The target is the transporter-associated domain-containing protein of Sphingobacterium sp. dk4302, possibly just one domain of it.

Target sequence: MYFDDVQIRQREDGSYVIDGSYQLDDFIELFKINLTEDDEDEIGNLTTVAGLVFLLLDHIPEEGEQVVYKNLEFEVLDMDGHRIDKLIVNVQNESSDETANID

Starting nanobody, numbered sequentially along the chain: QVQLQESGGGLVQAGGSLRLSCAASGRTDSISRFGWFRQAPGTEREFVAAIFWNTGTTYYADSVKGRFTISIDKAKNTVYLQMNSLKPEDTAVYYCAANVLIGRYRLKRYWGQGTQVTVSS

Predicted starting complex, target first:
Amino acid sequence: MYFDDVQIRQREDGSYVIDGSYQLDDFIELFKINLTEDDEDEIGNLTTVAGLVFLLLDHIPEEGEQVVYKNLEFEVLDMDGHRIDKLIVNVQNESSDETANID
Amino acid sequence: QVQLQESGGGLVQAGGSLRLSCAASGRTDSISRFGWFRQAPGTEREFVAAIFWNTGTTYYADSVKGRFTISIDKAKNTVYLQMNSLKPEDTAVYYCAANVLIGRYRLKRYWGQGTQVTVSS
């Protein structure tokens, strides 16, 4: 159930705290996000989860700003200057199978 | 815009039950997720429970799991918090929150005014 990585951890409320530098391809695979061809065209050049959130917000955020992408809600937890340091991720498709598939 | 109005707070004995309601008005078809939070004097506001509007996916703080249940009535644009087996440490002002889609991806969080829950021993 609990996932513990240097760059990602799950909190007691089921949300995840993720470093902004987490690799986007790894993130997509970890959360099994289904991308269309249009999605790949839009985000295929991005390398980090922070990069995705910057694209979705289209400005340098303040802490607490939130976006939705697919089945996920992101919240900016911590900024380091103009860089997103940490994010909170909430997943709306709760199931034991989905939770068990996150390693 | 979304306005949130909590109700159902009050005084209850330990072991008792209360049901909180939070009615949403305005652009309720854009709500992504409802949440309940609480704040006791001298503490930071803390997460209690959340529910995603579309899927009904729920999350709870460990301190309330098995005792509290969050639910929605989509016809009434209302979120509920059923609180059972209440303890004195549940005493707090309870706040409703809604994450509302305000653009293609962007969310804004709206808060209710809060409702007091007091659990006496």
């Amino acid at each position: 159930m609990y996932f513990d990585d240097v760059q990602i951890r799950q909190r007691e409320d089921g949300s995840y705290v993720i470093d902004g530098s987490y690799q986007l391809d790894d993130f997509i695979e970890l959360f099994k996000i289904n991308l269309t061809e249009d999605d790949e065209d839009e985000i295929g050049n991005l390398t980090t989860v922070a990069g995705l959130v910057f694209l979705l917000l289209d400005h340098i955020p303040e802490e607490g700003e939130q976006v939705v992408y697919k089945n996920l809600e992101f919240e900016v937890l911590d900024m380091d200057g103009h860089r997103i340091d940490k994010l909170i991720v909430n997943v709306q498709n709760e199931s034991s199978d989905e939770t068990a598939n996150i390693d | 815009q979304v306005q949130l109005q909590e109700s159902g707070g009050g005084l209850v004995q330990a072991g008792g039950s209360l049901r909180l309601s939070c009615a949403a008005s305005g652009r309720t078809d854009s709500i992504s997720r409802f949440g309940w939070f609480r704040q006791a004097p001298g503490t930071e506001r803390e997460f209690v429970a959340a529910i995603f509007w579309n899927t009904g996916t729920t999350y709870y703080a460990d301190s309330v799991k098995g005792r509290f249940t969050i639910s929605i009535d989509k016809a009434k644009n209302t979120v509920y918090l059923q609180m059972n087996s209440l303890k004195p440490e549940d005493t707090a002002v309870y706040y409703c929150a809604a994450n509302v889609l305000i653009g293609r991806y962007r969310l804004k969080r709206y808060w209710g005014q809060g409702t007091q829950v007091t659990v006496s021993s």

All structures and binding effects described here come from computation, and none has been measured.

The starting nanobody is the first template, the design against which a mutant is compared. What does Tyr105Ile, in its CDR3, do to the interaction?

Predicted binding is greatly reduced. In the template, Tyr105 rests against Leu56 in a target helix and Tyr69 in a target strand, while its backbone hydrogen-bonds to that of the target's Val68. The mutant cannot be placed reliably on the target, so its contacts are unknown. Isoleucine is hydrophobic, but it is shorter and branches next to the backbone, and it probably cannot cover the surface that a flat ring does. The template stays as it is.

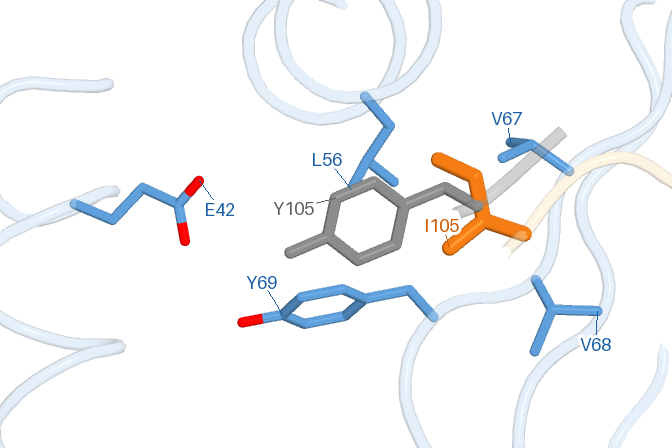
Tyr105Ile beside target residues Leu56, Val68 and Tyr69, with the old side chain gray, the new one orange and the target's residues blue. The close-ups each come from a single predicted structure, whose polar contacts are dashed; the discussion ignores those that don't recur across predictions.

How does Tyr105Trp fare at the same position?

It improves predicted binding. Tryptophan keeps the contact with the target's Leu56 and the backbone hydrogen bond to Val68, although the Tyr69 contact is absent from this model. In CDR2, the binder's Thr55 gains a hydrogen bond to the target's Gln92. The larger ring may cover the leucine more fully, but the contacts alone do not establish the cause of the gain. This mutant becomes the template.

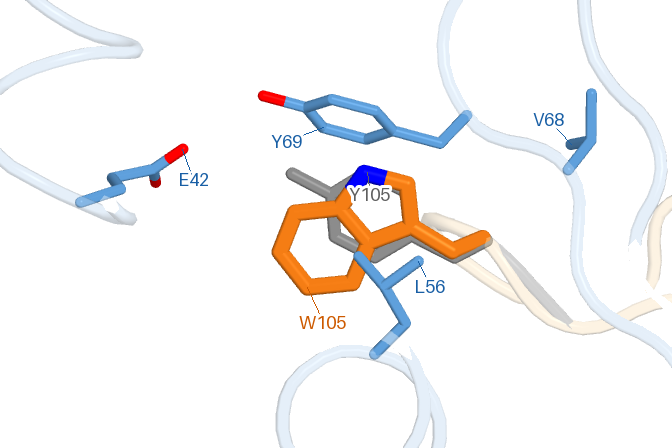
Tyr105Trp with target residues Leu56, Val68 and Tyr69.

What happens when Arg109Glu reverses a charge further along CDR3?

Predicted binding is improved, and the mutation is carried forward with Trp105. Arg109 only grazes the target's Gln66 and Glu75, and Glu109 keeps just a light touch on Gln66. The contacts do little to explain the result. Charge complementarity might seem to favor arginine against such an acidic target, but this one makes no salt bridge, so there is little direct interaction to give up.

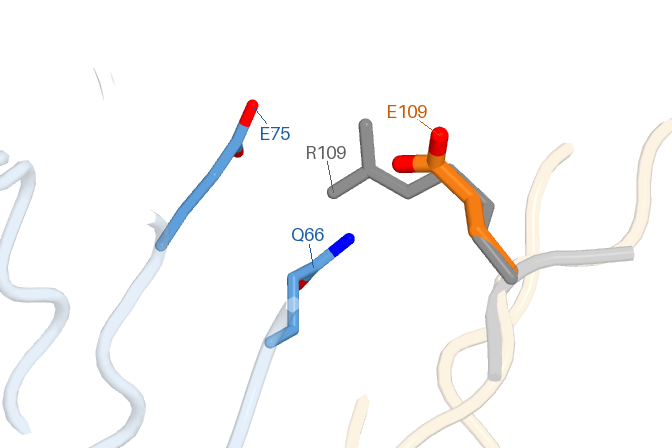
Arg109Glu with target residues Gln66 and Glu75.

What is the effect of Phe52Pro, in CDR2?

The result is a large reduction in predicted binding. The binder's Phe52 lies across the target's Glu73, Asn90, Val91 and Gln92, where strands give way to a loop. Even polar residues offer carbon atoms for a ring to rest on. No dependable complex emerges with proline, which removes the aromatic surface, restricts the backbone and has no amide hydrogen to donate. Any of these could contribute, and the template keeps Phe52.

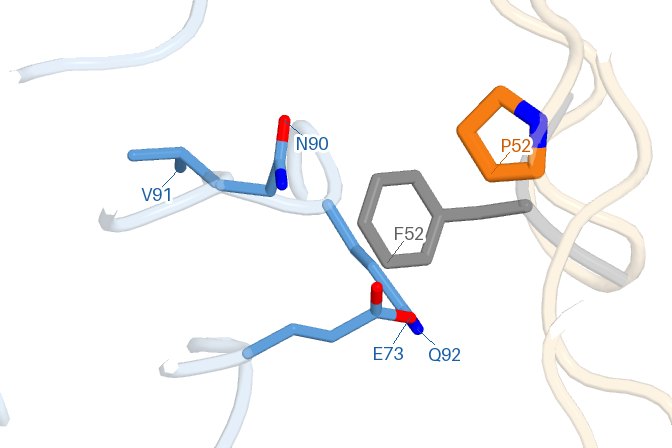
Phe52Pro with target residues Glu73, Asn90, Val91 and Gln92.

How does the complex respond to Tyr59Asn, also in CDR2?

Here predicted binding is improved. Tyr59 contacts the target's Asp13, Gly14 and Val91 and hydrogen-bonds to the Val91 backbone. The much smaller asparagine gives all this up and bonds to the backbone of Asp13, in a target loop. Elsewhere, the binder's Arg33 gains a hydrogen bond to the target's Asn90, and the binder's Glu109 gains one to Gln66. A compact side chain may let the surrounding polar groups settle into better positions. Asn59 joins Trp105 and Glu109 in the template.

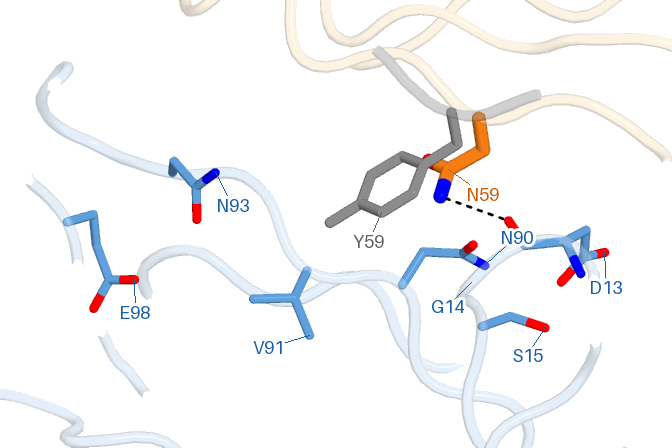
Tyr59Asn with target residues Asp13, Gly14, Asn90 and Val91.

What follows from the nearby CDR2 mutation Thr57Leu?

Predicted binding is sharply reduced. In the current template, Thr57 touches the target's Gln92 and hydrogen-bonds to the backbone of Asn93. Leucine contacts Gln92 and Glu94 but has no hydroxyl with which to keep that bond. The binder's Thr55 also switches its hydrogen bond from the side chain of Gln92 to the backbone, and Glu109 loses its bond to the target's Gln66. This polar target loop appears to suit a small hydrogen-bonding partner better than a larger hydrocarbon, and Thr57 stays.

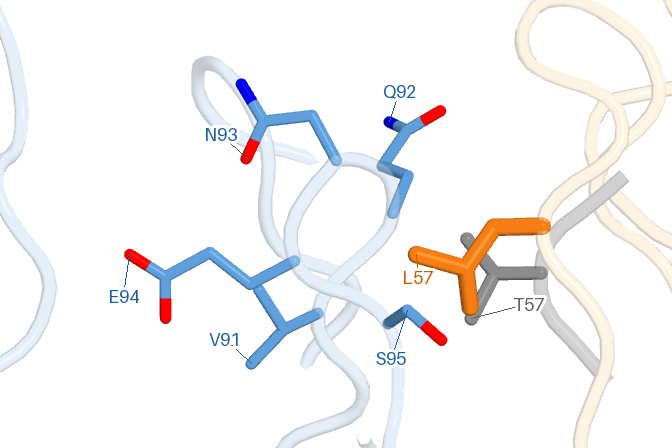
Thr57Leu with target residues Gln92, Asn93 and Glu94.

What does Phe52Tyr do, adding a hydroxyl to the CDR2 ring?

Predicted binding is greatly reduced. Tyrosine still meets the target's Glu73 and Gln92, but no longer Asn90 or Val91. The binder's Arg33 loses both its hydrogen bond and its close contact with Asn90, and Asn59 loses its bond to the Asp13 backbone. The likely explanation is a close fit around phenylalanine, with no good place for an extra polar atom. Being aromatic is apparently not enough here, and the template is retained.

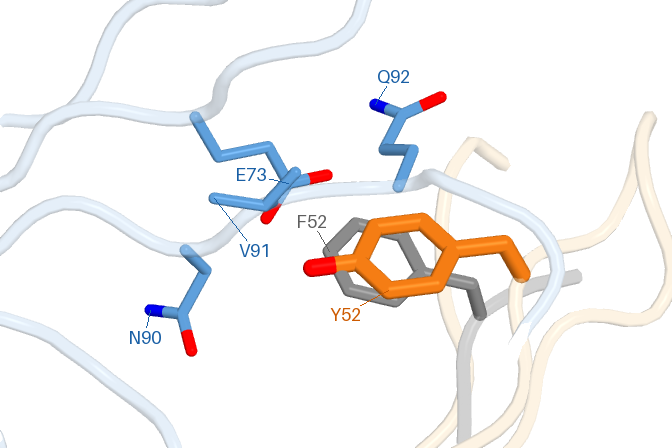
Phe52Tyr with target residues Glu73, Asn90, Val91 and Gln92.

How does Asn99Asp, at the start of CDR3, affect the design?

A large reduction in predicted binding follows, and the mutant has no trustworthy bound arrangement. The binder's Asn99 hydrogen-bonds to the target's Gln66 and Glu73, both in strands. Its amide can donate as well as accept hydrogen bonds. Aspartate has nearly the same shape, but when charged it only accepts, and it would put a negative charge beside Glu73. A bond probably gives way to repulsion. Asn99 is kept.

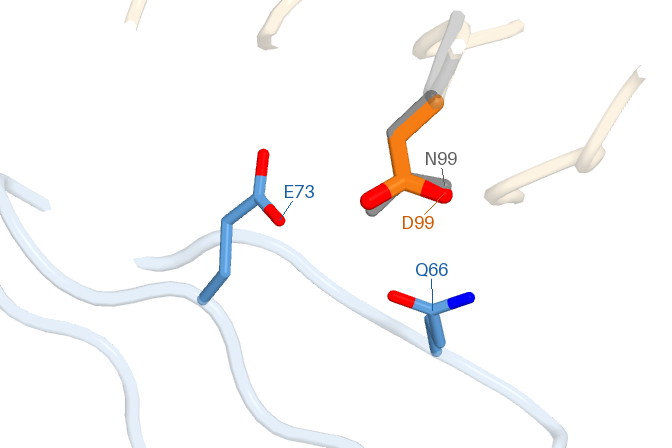
Asn99Asp, laid onto the template's pose, with target residues Gln66 and Glu73.

What is the outcome of Ser32Ile, in CDR1?

Predicted binding is much reduced. The binder's Ser32 is another hydrogen-bond partner of the target's Glu73. The model gives no reliable placement for the mutant, so the reason has to be inferred from the template: isoleucine removes the hydroxyl and would bring a bulkier, nonpolar group up to a carboxylate that needs donors or water around it. The mutation is not adopted.

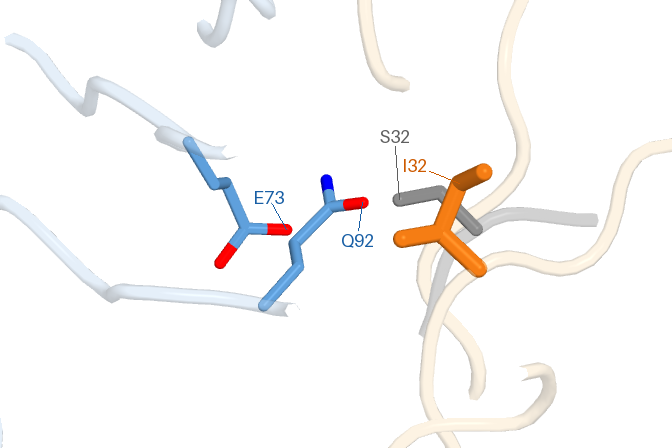
Ser32Ile with target residues Glu73 and Gln92.

What happens with Thr55Tyr, in CDR2?

Predicted binding is essentially unchanged. Thr55 lies against the target's Gln92 and hydrogen-bonds to it. Tyr55 keeps the contact, extends it to Glu94 and bonds to Gln92 through its own backbone, as the binder's Asn54 now does too. The position evidently has room for a large ring, and the new interactions seem to roughly balance the one they replace. With no clear gain, the template keeps threonine.

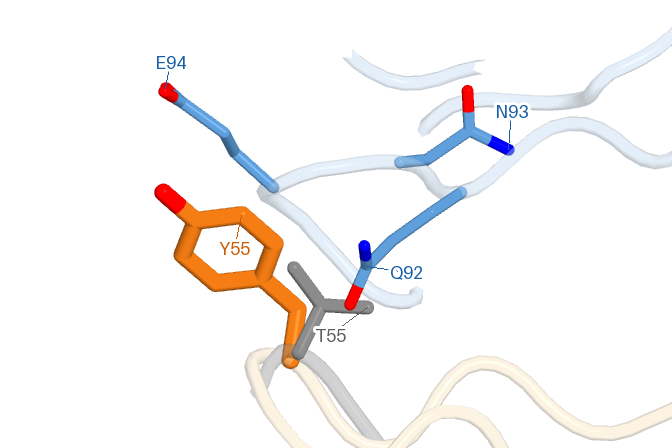
Thr55Tyr with target residues Gln92, Asn93 and Glu94.

How does Arg33Lys, an exchange of one positive side chain for another in CDR1, turn out?

It greatly reduces predicted binding. Arg33 lies along the target's Glu73 and Asn90, forming a salt bridge with the first and a hydrogen bond with the second. Lysine preserves the contact and salt bridge with Glu73 but loses Asn90, and the binder's neighboring Ser32 no longer bonds to Glu73. Arginine's broad, flat guanidinium group can donate in several directions, which probably lets it link partners that lysine's single amino group cannot. The template keeps Arg33.

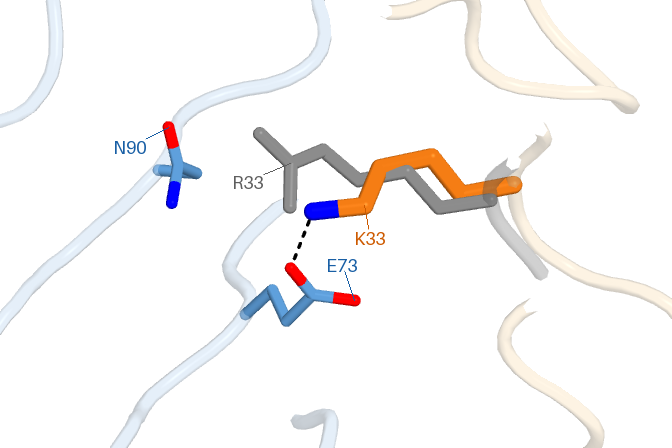
Arg33Lys with target residues Glu73 and Asn90.

And what does Arg33Thr give at that position?

Predicted binding is again reduced by a wide margin, this time without a credible model of the complex. Threonine is neutral and short, so it cannot form the salt bridge to the target's Glu73 and is unlikely to reach Asn90. Together with the lysine result, this suggests that the site needs arginine's reach and shape as well as its charge. The template is unaltered.

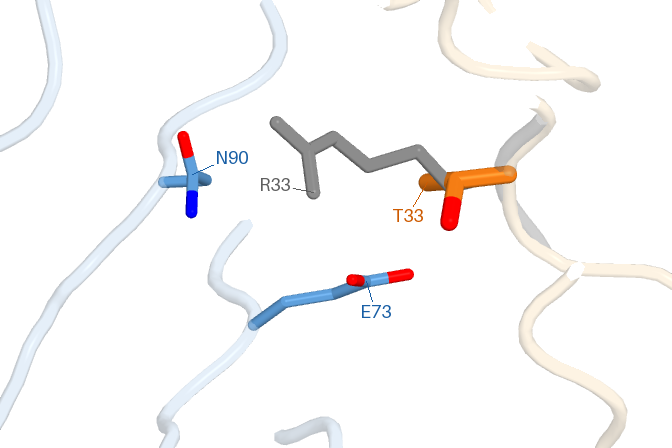
Arg33Thr, laid onto the template's pose, with target residues Glu73 and Asn90.

What does Ser32Tyr do, placing the CDR1 hydroxyl on an aromatic ring?

The mutation strongly reduces predicted binding. The serine's hydrogen bond to the target's Glu73 disappears, Tyr32 only brushes Val68, Glu73 and Gln92, and the nanobody shifts on the target. The binder's Arg33 loses its close contact with Glu73 and Asn90, along with its hydrogen bond to Asn90. A new contact between the binder's Thr57 and the target's Ser96 does not make up for this. Both isoleucine and tyrosine seem too bulky for the site, and Ser32 remains.

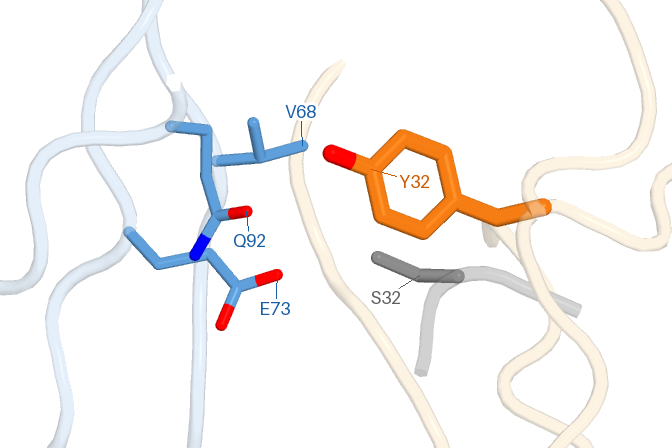
Ser32Tyr with target residues Val68, Glu73 and Gln92.

What is the consequence of Leu107Gln, in CDR3?

Predicted binding is heavily reduced, and the mutant's position on the target is uncertain. The binder's Leu107 nestles against the target's Gln66, Val67, Val68 and Glu73, while its backbone hydrogen-bonds to that of Gln66. Glutamine could in principle make the same backbone bond, but it would place a polar amide against the valines. Leucine's hydrophobic fit probably helps hold this stretch of CDR3 along the target strand, and it stays in the template.

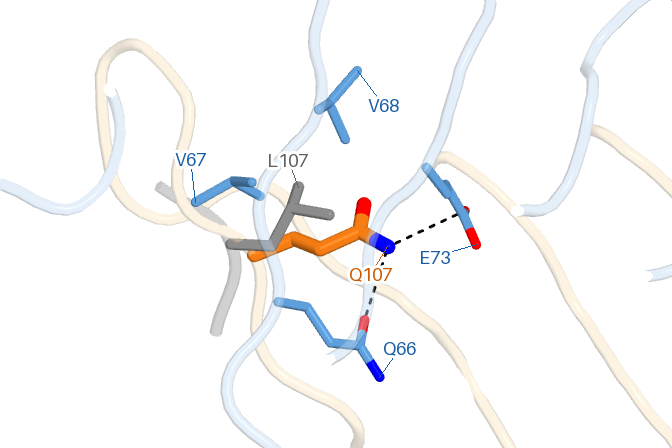
Leu107Gln with target residues Gln66, Val67, Val68 and Glu73.

How does Phe52Gln compare with the template?

Its predicted binding is greatly reduced, and no reliable complex is obtained. Glutamine might look like a match for the target's polar Glu73, Asn90 and Gln92, but a flexible amide lacks the broad face that phenylalanine presents to them and to Val91. The proline, tyrosine and glutamine results all fit a preference for a flat, wholly nonpolar ring. Phe52 is retained.

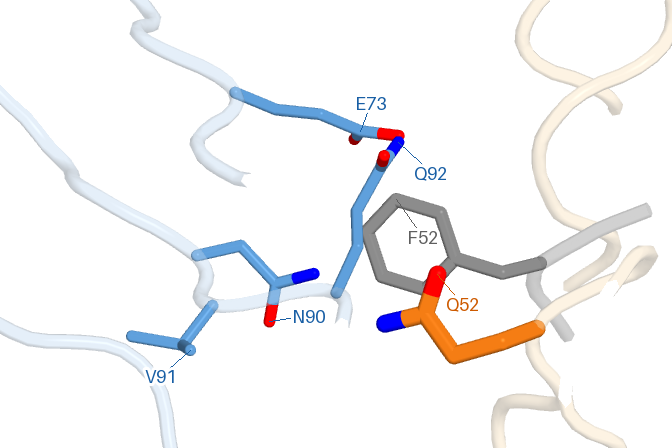
Phe52Gln with target residues Glu73, Asn90, Val91 and Gln92.

What does Glu109Asn change in CDR3?

Predicted binding is reduced, though less severely than for the position 52 mutants. In the current template, Glu109 hydrogen-bonds to the target's Gln66, whereas the shorter, neutral asparagine makes only glancing contact. Lost reach or lost charge could be responsible. Glutamate was already preferred to arginine before this bond appeared, so the bond may be only part of its advantage. The template keeps Glu109.

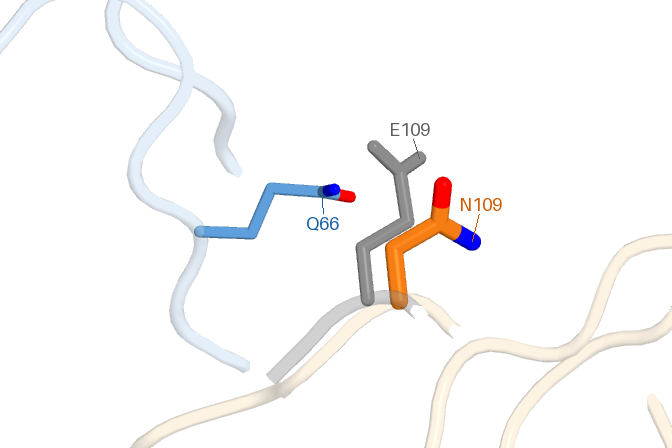
Glu109Asn with target residue Gln66.

What results from Trp105Met, in the same loop?

There is a large reduction in predicted binding. In the current template, Trp105 contacts both Leu56 and Tyr69 of the target. Methionine keeps Leu56 and the backbone hydrogen bond to Val68 but loses Tyr69, and the binder's adjacent Arg104 loses its salt bridge to Glu42 in a target helix. With tyrosine and tryptophan favored over isoleucine and methionine, this site appears to want a broad aromatic ring, which may also steady the surrounding loop. Trp105 stays.

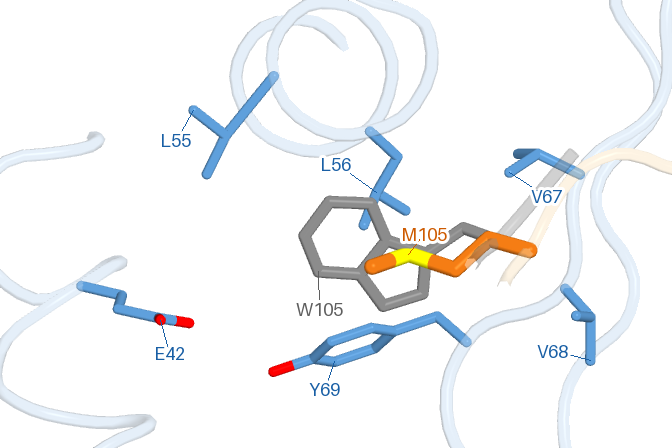
Trp105Met with target residues Glu42, Leu56, Val68 and Tyr69.

What is the effect of Asn99Ser, in CDR3?

Predicted binding is greatly reduced. Serine still hydrogen-bonds to the target's Glu73 but no longer to Gln66, and a new salt bridge from the binder's Arg106 to the target's Glu65 does not compensate. Aspartate has asparagine's size without its donor, and serine has a donor without its reach. Both results suggest that the neutral amide is valuable because it spans Gln66 and Glu73. The template is kept.

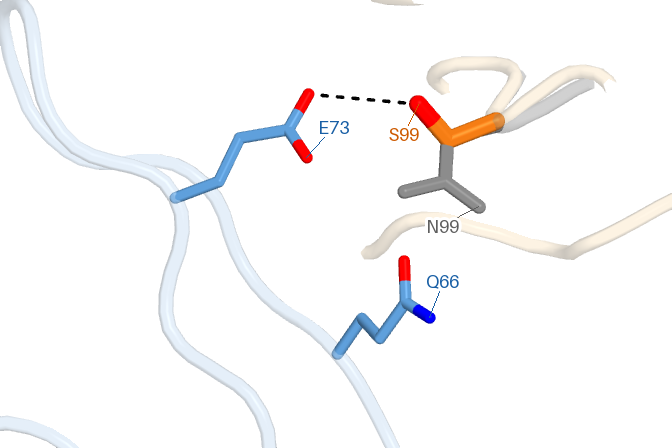
Asn99Ser with target residues Gln66 and Glu73.

The best design overall is therefore Tyr59Asn/Tyr105Trp/Arg109Glu, whose predicted binding is greatly improved over the starting nanobody and whose interface is modelled with confidence.

Its sequence is: QVQLQESGGGLVQAGGSLRLSCAASGRTDSISRFGWFRQAPGTEREFVAAIFWNTGTTNYADSVKGRFTISIDKAKNTVYLQMNSLKPEDTAVYYCAANVLIGRWRLKEYWGQGTQVTVSS

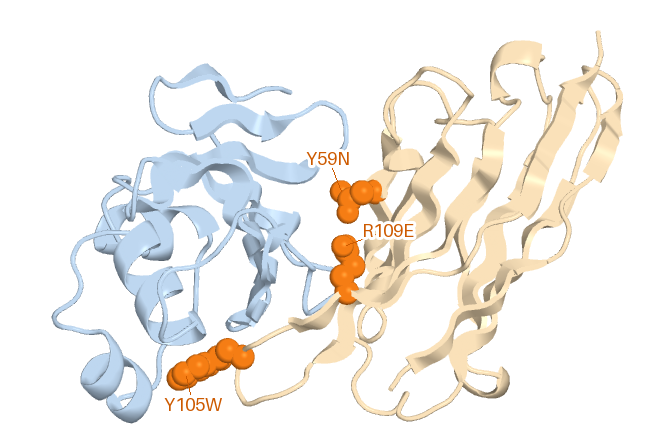
The whole final complex, with the target pale blue, the binder pale orange and the side chains that differ from the start shown as orange spheres.

Against this target, the predictions favor a binder that surrounds Glu73 with precisely sized partners: a small hydroxyl at binder position 32, an arginine at 33 that also reaches the target's Asn90, and a neutral amide at 99 that also reaches Gln66. They favor nonpolar surfaces alongside these, with Phe52 over the target's Asn90 to Gln92, Leu107 against Val67 and Val68, and a large aromatic at 105, preferably tryptophan, against Leu56 and Tyr69. The backbone at 105 and 107 pairs with the target strand at Val68 and Gln66.

Around that core, the models prefer threonine at binder position 57 and asparagine at 59, each bonding to the backbone of a target loop, and glutamate at 109 near Gln66. Position 55 accepts either threonine or tyrosine. The predictions argue against bulk at 32, a negative charge at 99, polar side chains at 52 or 107, nonaromatic ones at 105 and leucine at 57. Even conservative exchanges, such as lysine for Arg33 or tyrosine for Phe52, are expected to cost much of the binding.